Interviewer: The target is a nuclear transport factor 2 family protein from Congregibacter sp.

Its sequence: MSNADSHLEVAKRFLNALNNNDGDEVRAVYHPDATIWHSFHPGGYQSIDDNVKTLNWMHRKLPKLSYNIVRLESLADGYLQQHVLRGEMEDGTAVELYACAICTVKDGRIHKLEEYLDPSQVAALQN

The starting nanobody: QVQLQESGGGLVQPGGSLRLSCAASGLIFSLHTPSWYRQAPGKERELVATTGLLPPDTQYADSVKGRFTISRDNAKNTVSLQMNSLKPEDTAVYYCNLAYSSGFRTTQYWGQGTQVTVSS

Here is the predicted structure of the unmutated complex.
């Protein structure tokens, strides 16, 4: 398996875990030393445990939540993923969150996740 | 101009309760991470509680877990700290902090502080 193939395999494994709300698989895809960063998160990184809890919360908030790939590209040390997170809140409000994630892969696992999104897209979820 | 105004401090007996509130203006509150800090005389300012943009992004200092609850109200641009079972060691000036990240830079805003005194 080429490096590019292995990076994209990690990306697809992670995406599948996210879509299935599979917290154990999410933890398994992360390298133990992984750093998780979000453009809207001041001064900080999210722990793997909190990343899984946020995913659980998102699935409860959006029962039909899905991650939809727009673009997935291998990079020298990882991959770039553009996606739309789609769902519908209980009151019927449609949700679309556009994000770009740049991930570093180490030892077949995500070593660094850097997610860029517009935090105003999150505001509707907080109500 | 960004303004943070704390309220709700005062003198209370041990075992009592207080609710601090911080009203913010001059910014888009829902995009900020609010925190409460405290500083006792002769000590460094310490984080008490913080709550982020997406749950579970709420953290407490070990010394206040189970007694204090941070909450935010984006519609009213306020963050609150419910303080129950207060102890003399909770005596401090309490400060509201709002933090905003734009990717590579974090900007913080501080209130003027409100005094909490726990004494018989």
């Amino acid at each position: 398996m080429s490096n590019a193939d292995s990076h994209l395999e990690v990306a697809k494994r992670f995406l599948n875990a996210l879509n299935n709300n599979d917290g154990d698989e999410v933890r398994a895809v992360y390298h133990p030393d992984a750093t998780i960063w979000h453009s809207f998160h001041p001064g900080g990184y999210q722990s793997i445990d909190d990343n899984v809890k946020t995913l659980n919360w998102m699935h409860r908030k959006l029962p039909k939540l899905s991650y939809n790939i727009v673009r997935l590209e291998s990079l020298a040390d990882g991959y770039l993923q553009q996606h739309v997170l789609r769902g519908e809140m209980e009151d019927g409000t449609a949700v679309e969150l556009y994000a770009c994630a740049i991930c570093t892969v180490k030892d077949g696992r995500i070593h660094k996740l850097e997610e860029y999104l517009d935090p105003s897209q999150v505001a509707a979820l907080q109500n | 101009q960004v303004q943070l105004q704390e309220s709700g401090g005062g003198l209370v007996q041990p075992g009592g309760s207080l609710r601090l509130s911080c009203a913010a203006s001059g910014l888009i509150f829902s995009l900020h991470t609010p925190s409460w800090y405290r500083q006792a005389p002769g000590k460094e300012r310490e984080l008490v509680a913080t709550t982020g943009l997406l749950p579970p992004d709420t953290q407490y200092a070990d010394s206040v877990k189970g007694r204090f609850t941070i909450s935010r109200d984006n519609a009213k641009n306020t963050v609150s700290l419910q303080m129950n079972s207060l102890k003399p060691e909770d005596t401090a000036v309490y400060y509201c902090n709002l933090a905003y990240s734009s990717g590579f830079r974090t900007t913080q805003y501080w209130g003027q502080g409100t005094q909490v005194t726990v004494s018989s």

All structures and binding effects here come from calculation, not from measurement.

With each chain numbered sequentially, what does the swap P55→H in the binder's CDR2 do?

Designer: The predicted effect is negative. Proline rests against target W57 while its backbone hydrogen-bonds to target T54. With histidine, the binder cannot be placed reliably. Proline's rigid ring may shape the loop to fit that helix.

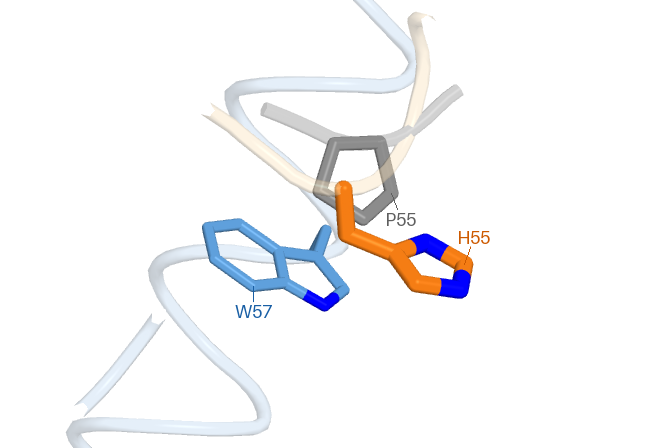
P55→H beside target W57, with the old side chain gray, the new one orange and the target blue. The close-ups each come from a single predicted structure, whose polar contacts are dashed; the description keeps to bonds found in a majority of the models.

Interviewer: What about L31→T in CDR1?

Designer: The calculation favors it, and this variant becomes the parent sequence. Threonine keeps leucine's contacts with target P119 and S120, and binder S101 gains one with target F40. A smaller, more polar side chain may sit more comfortably beside the target's serine.

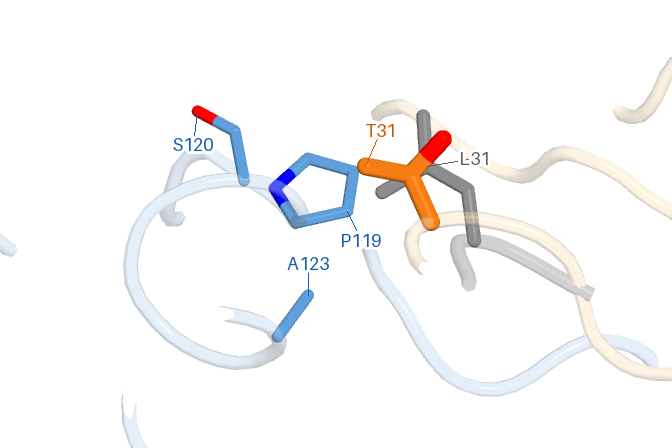
L31→T with target P119, S120 and A123.

Interviewer: And S30→K + T33→S + S101→N, across CDR1 and CDR3?

Designer: Together they are predicted to be advantageous, and all three enter the parent sequence. Where serine only grazes target A123, the longer lysine lies against A123 and Q126 and hydrogen-bonds to N127. Binder position 33 eases away from target P42, and 101 stays against target S39 but loses its hydrogen bond there. Lysine's reach may help, but no swap can be credited separately.

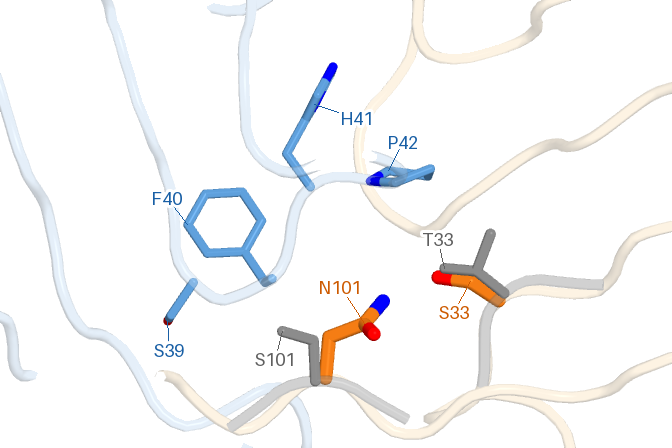
S101→N + T33→S with target S39, F40, H41 and P42.

Interviewer: What happens with T31→L in this background?

Designer: It is disfavored. Leucine keeps the contact with target S120 and adds A123, but binder K30 loses its hydrogen bond to target N127. Threonine is thus preferred in both backgrounds, perhaps because leucine is bulkier than this spot needs.

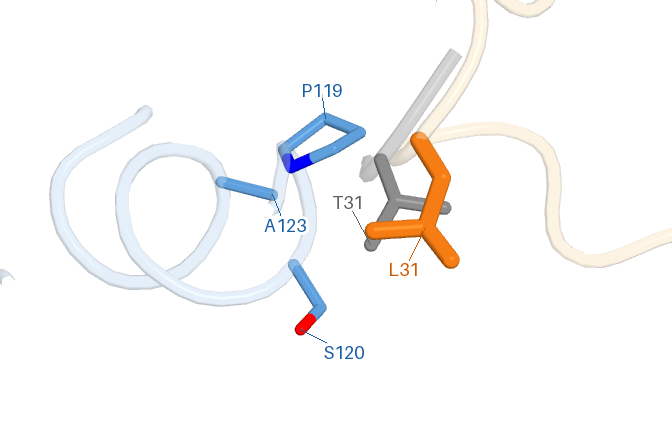
T31→L beside target P119, S120 and A123.

Interviewer: How does L54→Q + Y100→H + G103→D fare, in CDR2 and CDR3?

Designer: It is predicted to be very damaging. The binder sits differently, with position 54 leaving the target's hydrophobic F40, W57 and V122 for W37 and a hydrogen bond to E114. Histidine bonds to target D50 where tyrosine bonds to D118, and aspartate meets target W57. Losing a nonpolar anchor is a plausible cause, though the swaps are not separated.

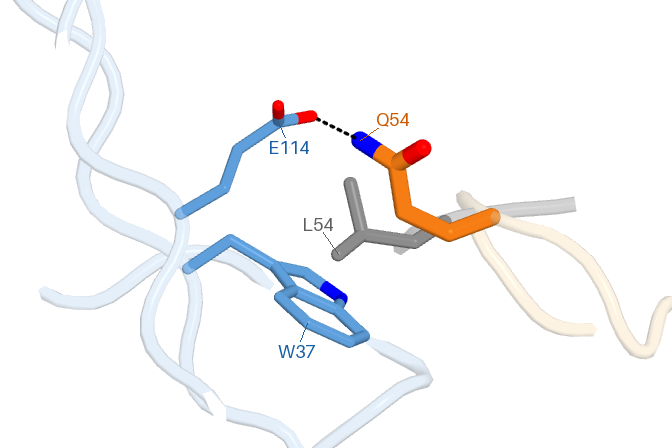
L54→Q with target W37 and E114, the old binder overlaid on the new placement.

Interviewer: What does L53→D do in CDR2?

Designer: Its predicted effect is strongly negative. Leucine covers target P119 and V122, and its backbone hydrogen-bonds to Q126. The variant has no dependable binding arrangement, probably because burying a charge against those nonpolar side chains is costly.

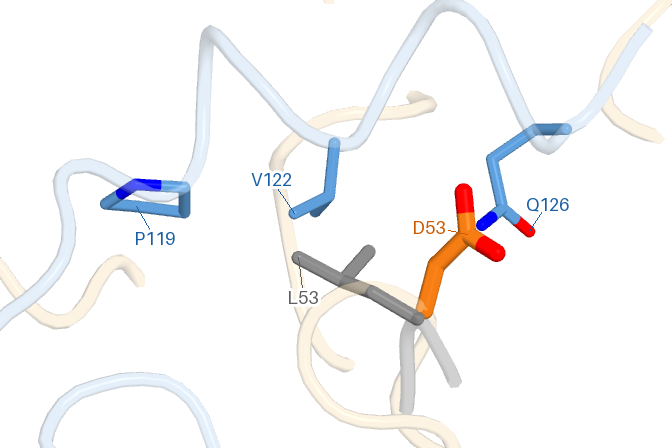
L53→D overlaid on the parent's placement, with target P119, V122 and Q126.

Interviewer: And K30→A + Y100→W + G103→Q?

Designer: The calculation heavily disfavors it. Alanine cannot reach target Q126 or N127, and tryptophan lacks tyrosine's hydrogen bond to target D118. Glutamine meets target G44, and binder L53 and L54 gain contacts, but these additions evidently do not compensate.

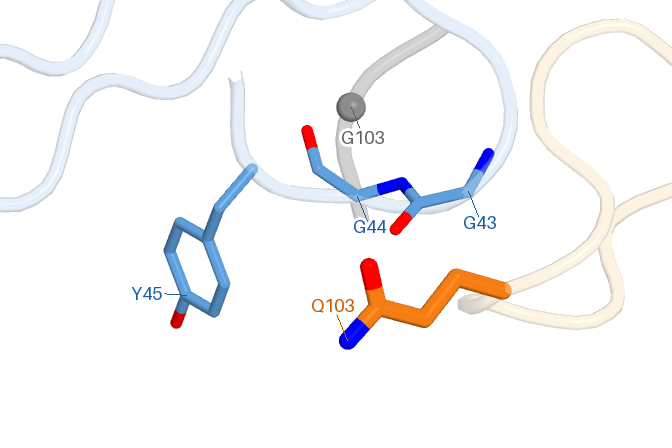
G103→Q with target G43, G44 and Y45, the old binder overlaid on the new placement.

Interviewer: What comes of L53→F + L54→F + S102→G?

Designer: A large negative effect is predicted. No trustworthy complex emerges, so any reason is tentative. Phenylalanines may be too bulky for the leucines' places around target V122, while glycine, replacing a serine that only brushes target P119, may loosen CDR3.

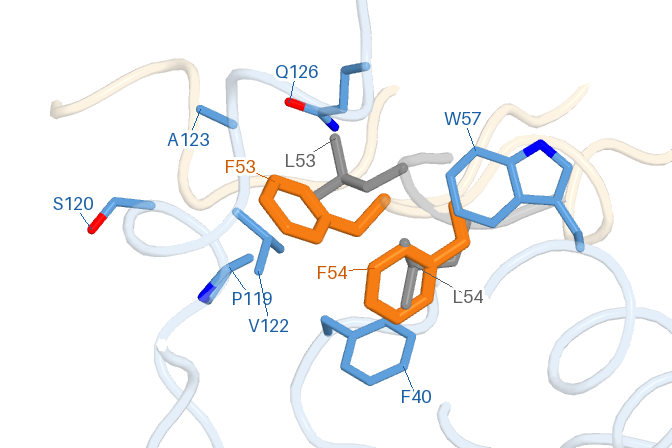
L53→F + L54→F among target F40, W57, P119, V122 and Q126.

Interviewer: How about K30→V + N101→T + G103→T?

Designer: That variant is strongly disfavored. The binder shifts: position 30 moves from the target's C-terminal end to P119 and S120, position 101 leaves target S39 for G43, and 103 settles against target W37 and E114. Binder T31 and Y100 lose their contacts, so the new interactions seem to come at the expense of existing ones.

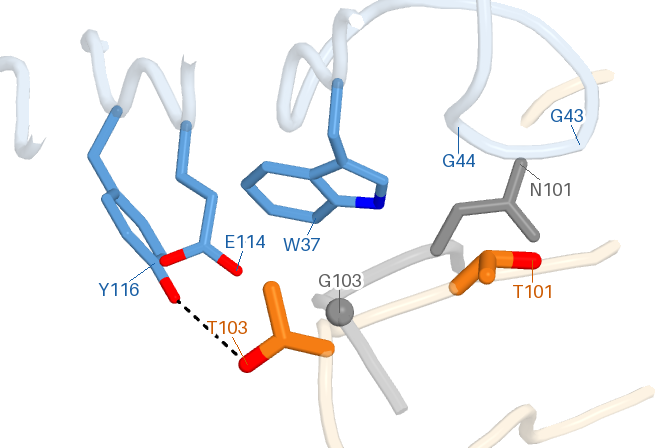
N101→T + G103→T with target W37, G43, G44, E114 and Y116, the old binder overlaid on the new placement.

Interviewer: What does D57→T do in CDR2?

Designer: It is predicted to be highly damaging. Aspartate leans on target P42, whereas threonine finds no lasting partner. The binder slides, losing the hydrogen bonds from its K30 to target N127 and from its P55 backbone to target T54. Aspartate may help hold the loop in register.

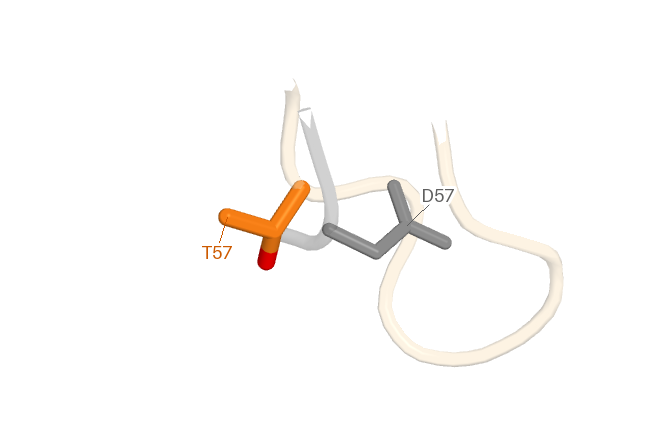
D57→T, the old binder overlaid on the new placement, with no target residue near enough to draw.

Interviewer: And T31→L + S33→D + S102→L?

Designer: The predicted effect is sharply negative. The binder's position becomes uncertain, leaving no new contacts to interpret. Leucine at 31 is already disfavored alone, and aspartate may bring an unwelcome charge near target F40 and P42, but each swap's share is unknown.

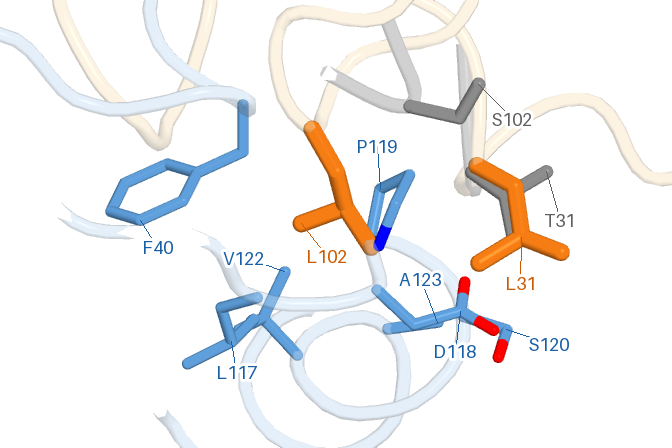
T31→L + S102→L overlaid on the parent's placement, near target F40, D118, P119 and S120.

Interviewer: What about S102→Y alone?

Designer: It is disfavored by the calculation. Tyrosine presses against target S39 and P119, where serine hardly engages. However, binder Y100 loses its hydrogen bond to target D118, and binder K30 lets go of target Q126 and N127. Accommodating the ring may cost more than it gains.

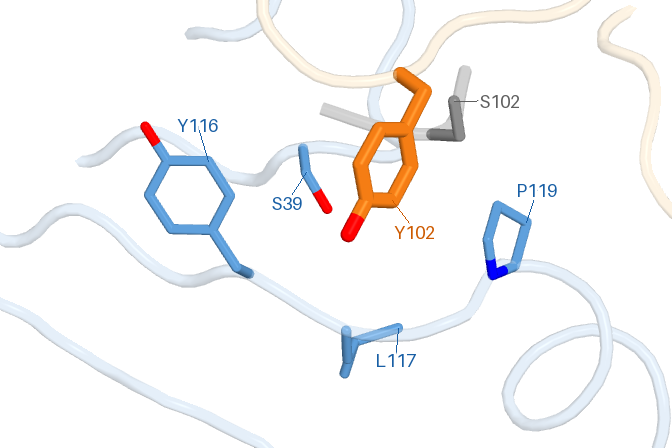
S102→Y with target S39, Y116, L117 and P119.

Interviewer: And Y100→W by itself?

Designer: It is predicted to be tolerated, with essentially no change, so the parent sequence keeps tyrosine. Tryptophan preserves the contact with target P119 but drops the hydrogen bond to D118, suggesting that bond is dispensable. This swap alone therefore does not explain the result for K30→A + Y100→W + G103→Q.

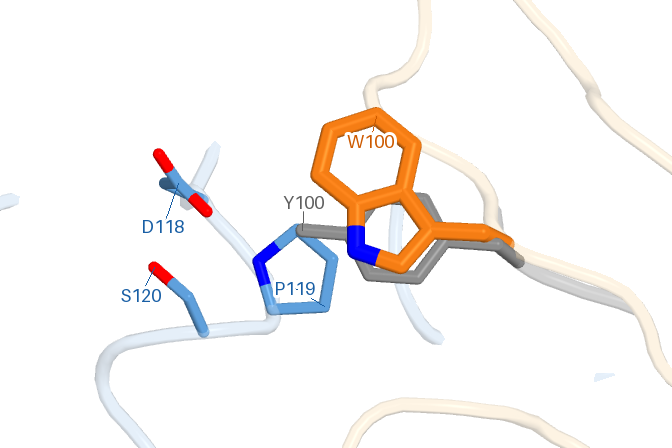
Y100→W beside target D118, P119 and S120.

Interviewer: How does G52→D + P56→S + F104→R turn out, in CDR2 and CDR3?

Designer: The calculation strongly disfavors it and yields no reliable docking. In the parent sequence, glycine skims target P42, proline touches target D50 and K53, and phenylalanine has no consistent target partner. Aspartate may crowd the target loop, though the other swaps could also matter.

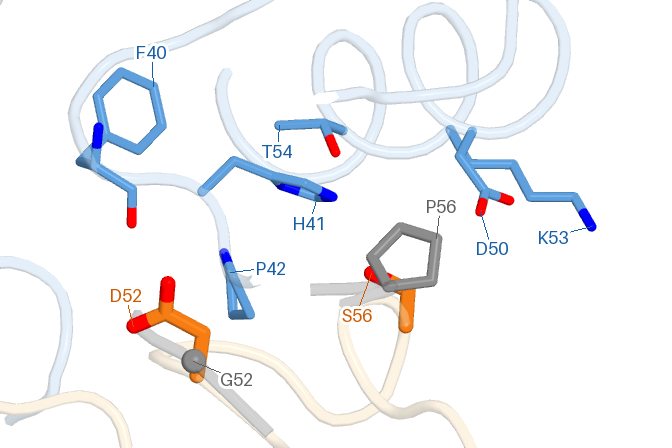
P56→S + G52→D overlaid on the parent's placement, with target F40, H41, P42, D50 and K53.

Interviewer: What does P56→Y do?

Designer: The predicted effect is positive, and tyrosine joins the parent sequence. It retains the contacts with target D50 and K53, reaches W57, and makes a backbone hydrogen bond to Q46. Binder S33 and T50 also engage target H41, although the links from binder K30 to target Q126 and binder Y100 to target D118 disappear. The aromatic ring probably covers the helix better, and replacing proline frees a backbone NH for bonding.

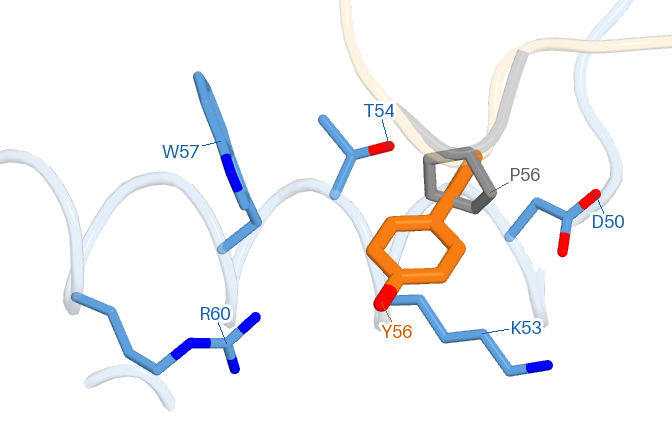
P56→Y with target D50, K53, T54, W57 and R60.

Interviewer: And T51→H, also in CDR2?

Designer: It is predicted to be severely damaging. Both residues merely graze target H41, so direct contacts do not explain it. Elsewhere, binder S33 and the G52 backbone lose their hold on H41, and binder T31 leaves target P119. The larger side chain may distort the base of CDR2.

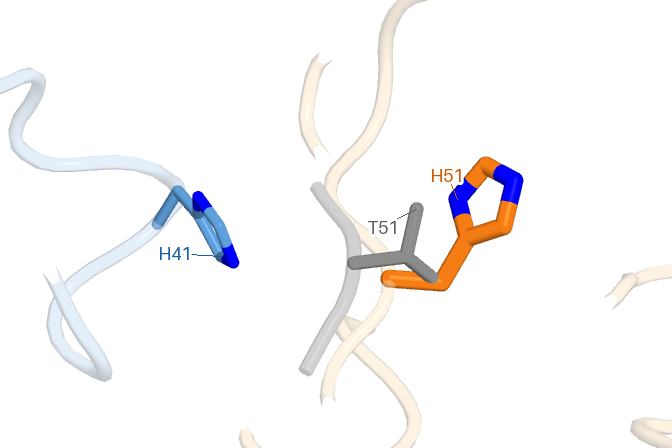
T51→H beside target H41.

Interviewer: What happens with L53→W + L54→I + Y56→V?

Designer: The computed effect is very negative. The parent residues together cover target F40, W57, P119 and V122, while the variant has no credible fit. All the replacements are hydrophobic, which suggests that size and branching matter as well as nonpolar character.

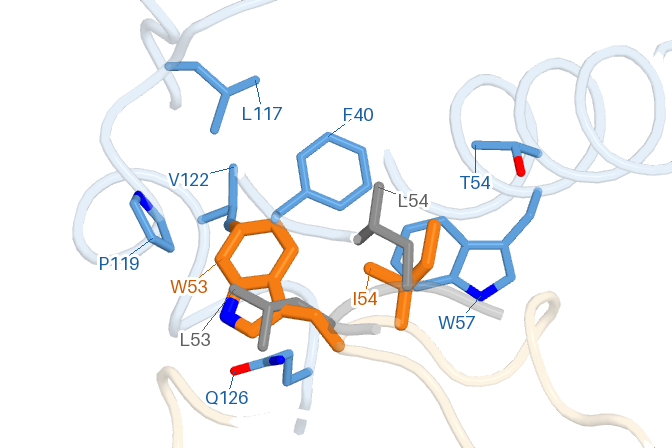
L53→W + L54→I among target F40, T54, W57, P119 and V122.

Interviewer: What about G52→K + Q59→I + N101→Y?

Designer: It is heavily disfavored, and its binding geometry is unresolved. Lysine could disturb the backbone hydrogen bond from binder G52 to target H41. Isoleucine, in CDR2, lacks the polar side chain of glutamine, which bonds to the backbone of target Y45, and tyrosine might crowd target S39. Any of these could contribute.

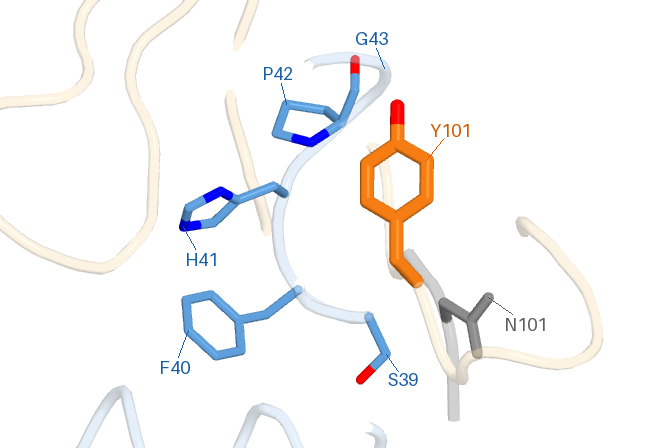
N101→Y with target S39, F40, H41, P42 and G43.

Interviewer: Which design comes out best overall?

Designer: The one carrying S30→K + L31→T + T33→S + P56→Y + S101→N, which the calculation favors over the start by a wide margin.

Its sequence: QVQLQESGGGLVQPGGSLRLSCAASGLIFKTHSPSWYRQAPGKERELVATTGLLPYDTQYADSVKGRFTISRDNAKNTVSLQMNSLKPEDTAVYYCNLAYNSGFRTTQYWGQGTQVTVSS

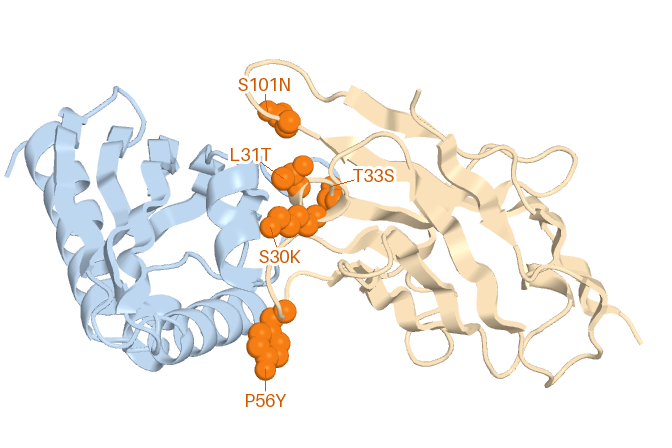
The whole final complex, with the target pale blue, the binder pale orange and side chains that differ from the start as orange spheres.

Interviewer: What does this target want from a binder?

Designer: The predictions favor an interface centered on CDR2. Leucines at binder 53 and 54 cover the nonpolar surface formed by target F40, W57, P119 and V122. Proline at 55 and tyrosine at 56 fit the target helix bearing K53, T54 and W57. The target's neighboring loop takes polar partners: binder T50, D57 and the G52 backbone hydrogen-bond to target H41, and binder Q59 to the backbone of target Y45.

In CDR1, the calculation prefers threonine to leucine at 31, against target P119 and S120. Binder K30, S33 and CDR3's N101 are favored as a set, and finish against target A123, H41 and S39 respectively. At binder 100, either tyrosine or tryptophan serves against target P119.

The predictions argue against aspartate at binder 53, histidine at 51 or 55, threonine at 57 and tyrosine at 102. They also disfavor the combinations that make the leucine pair bulkier or more polar. What they appear to reward is a close fit that preserves the seating of CDR2, since extra contacts alone do not ensure better predicted binding.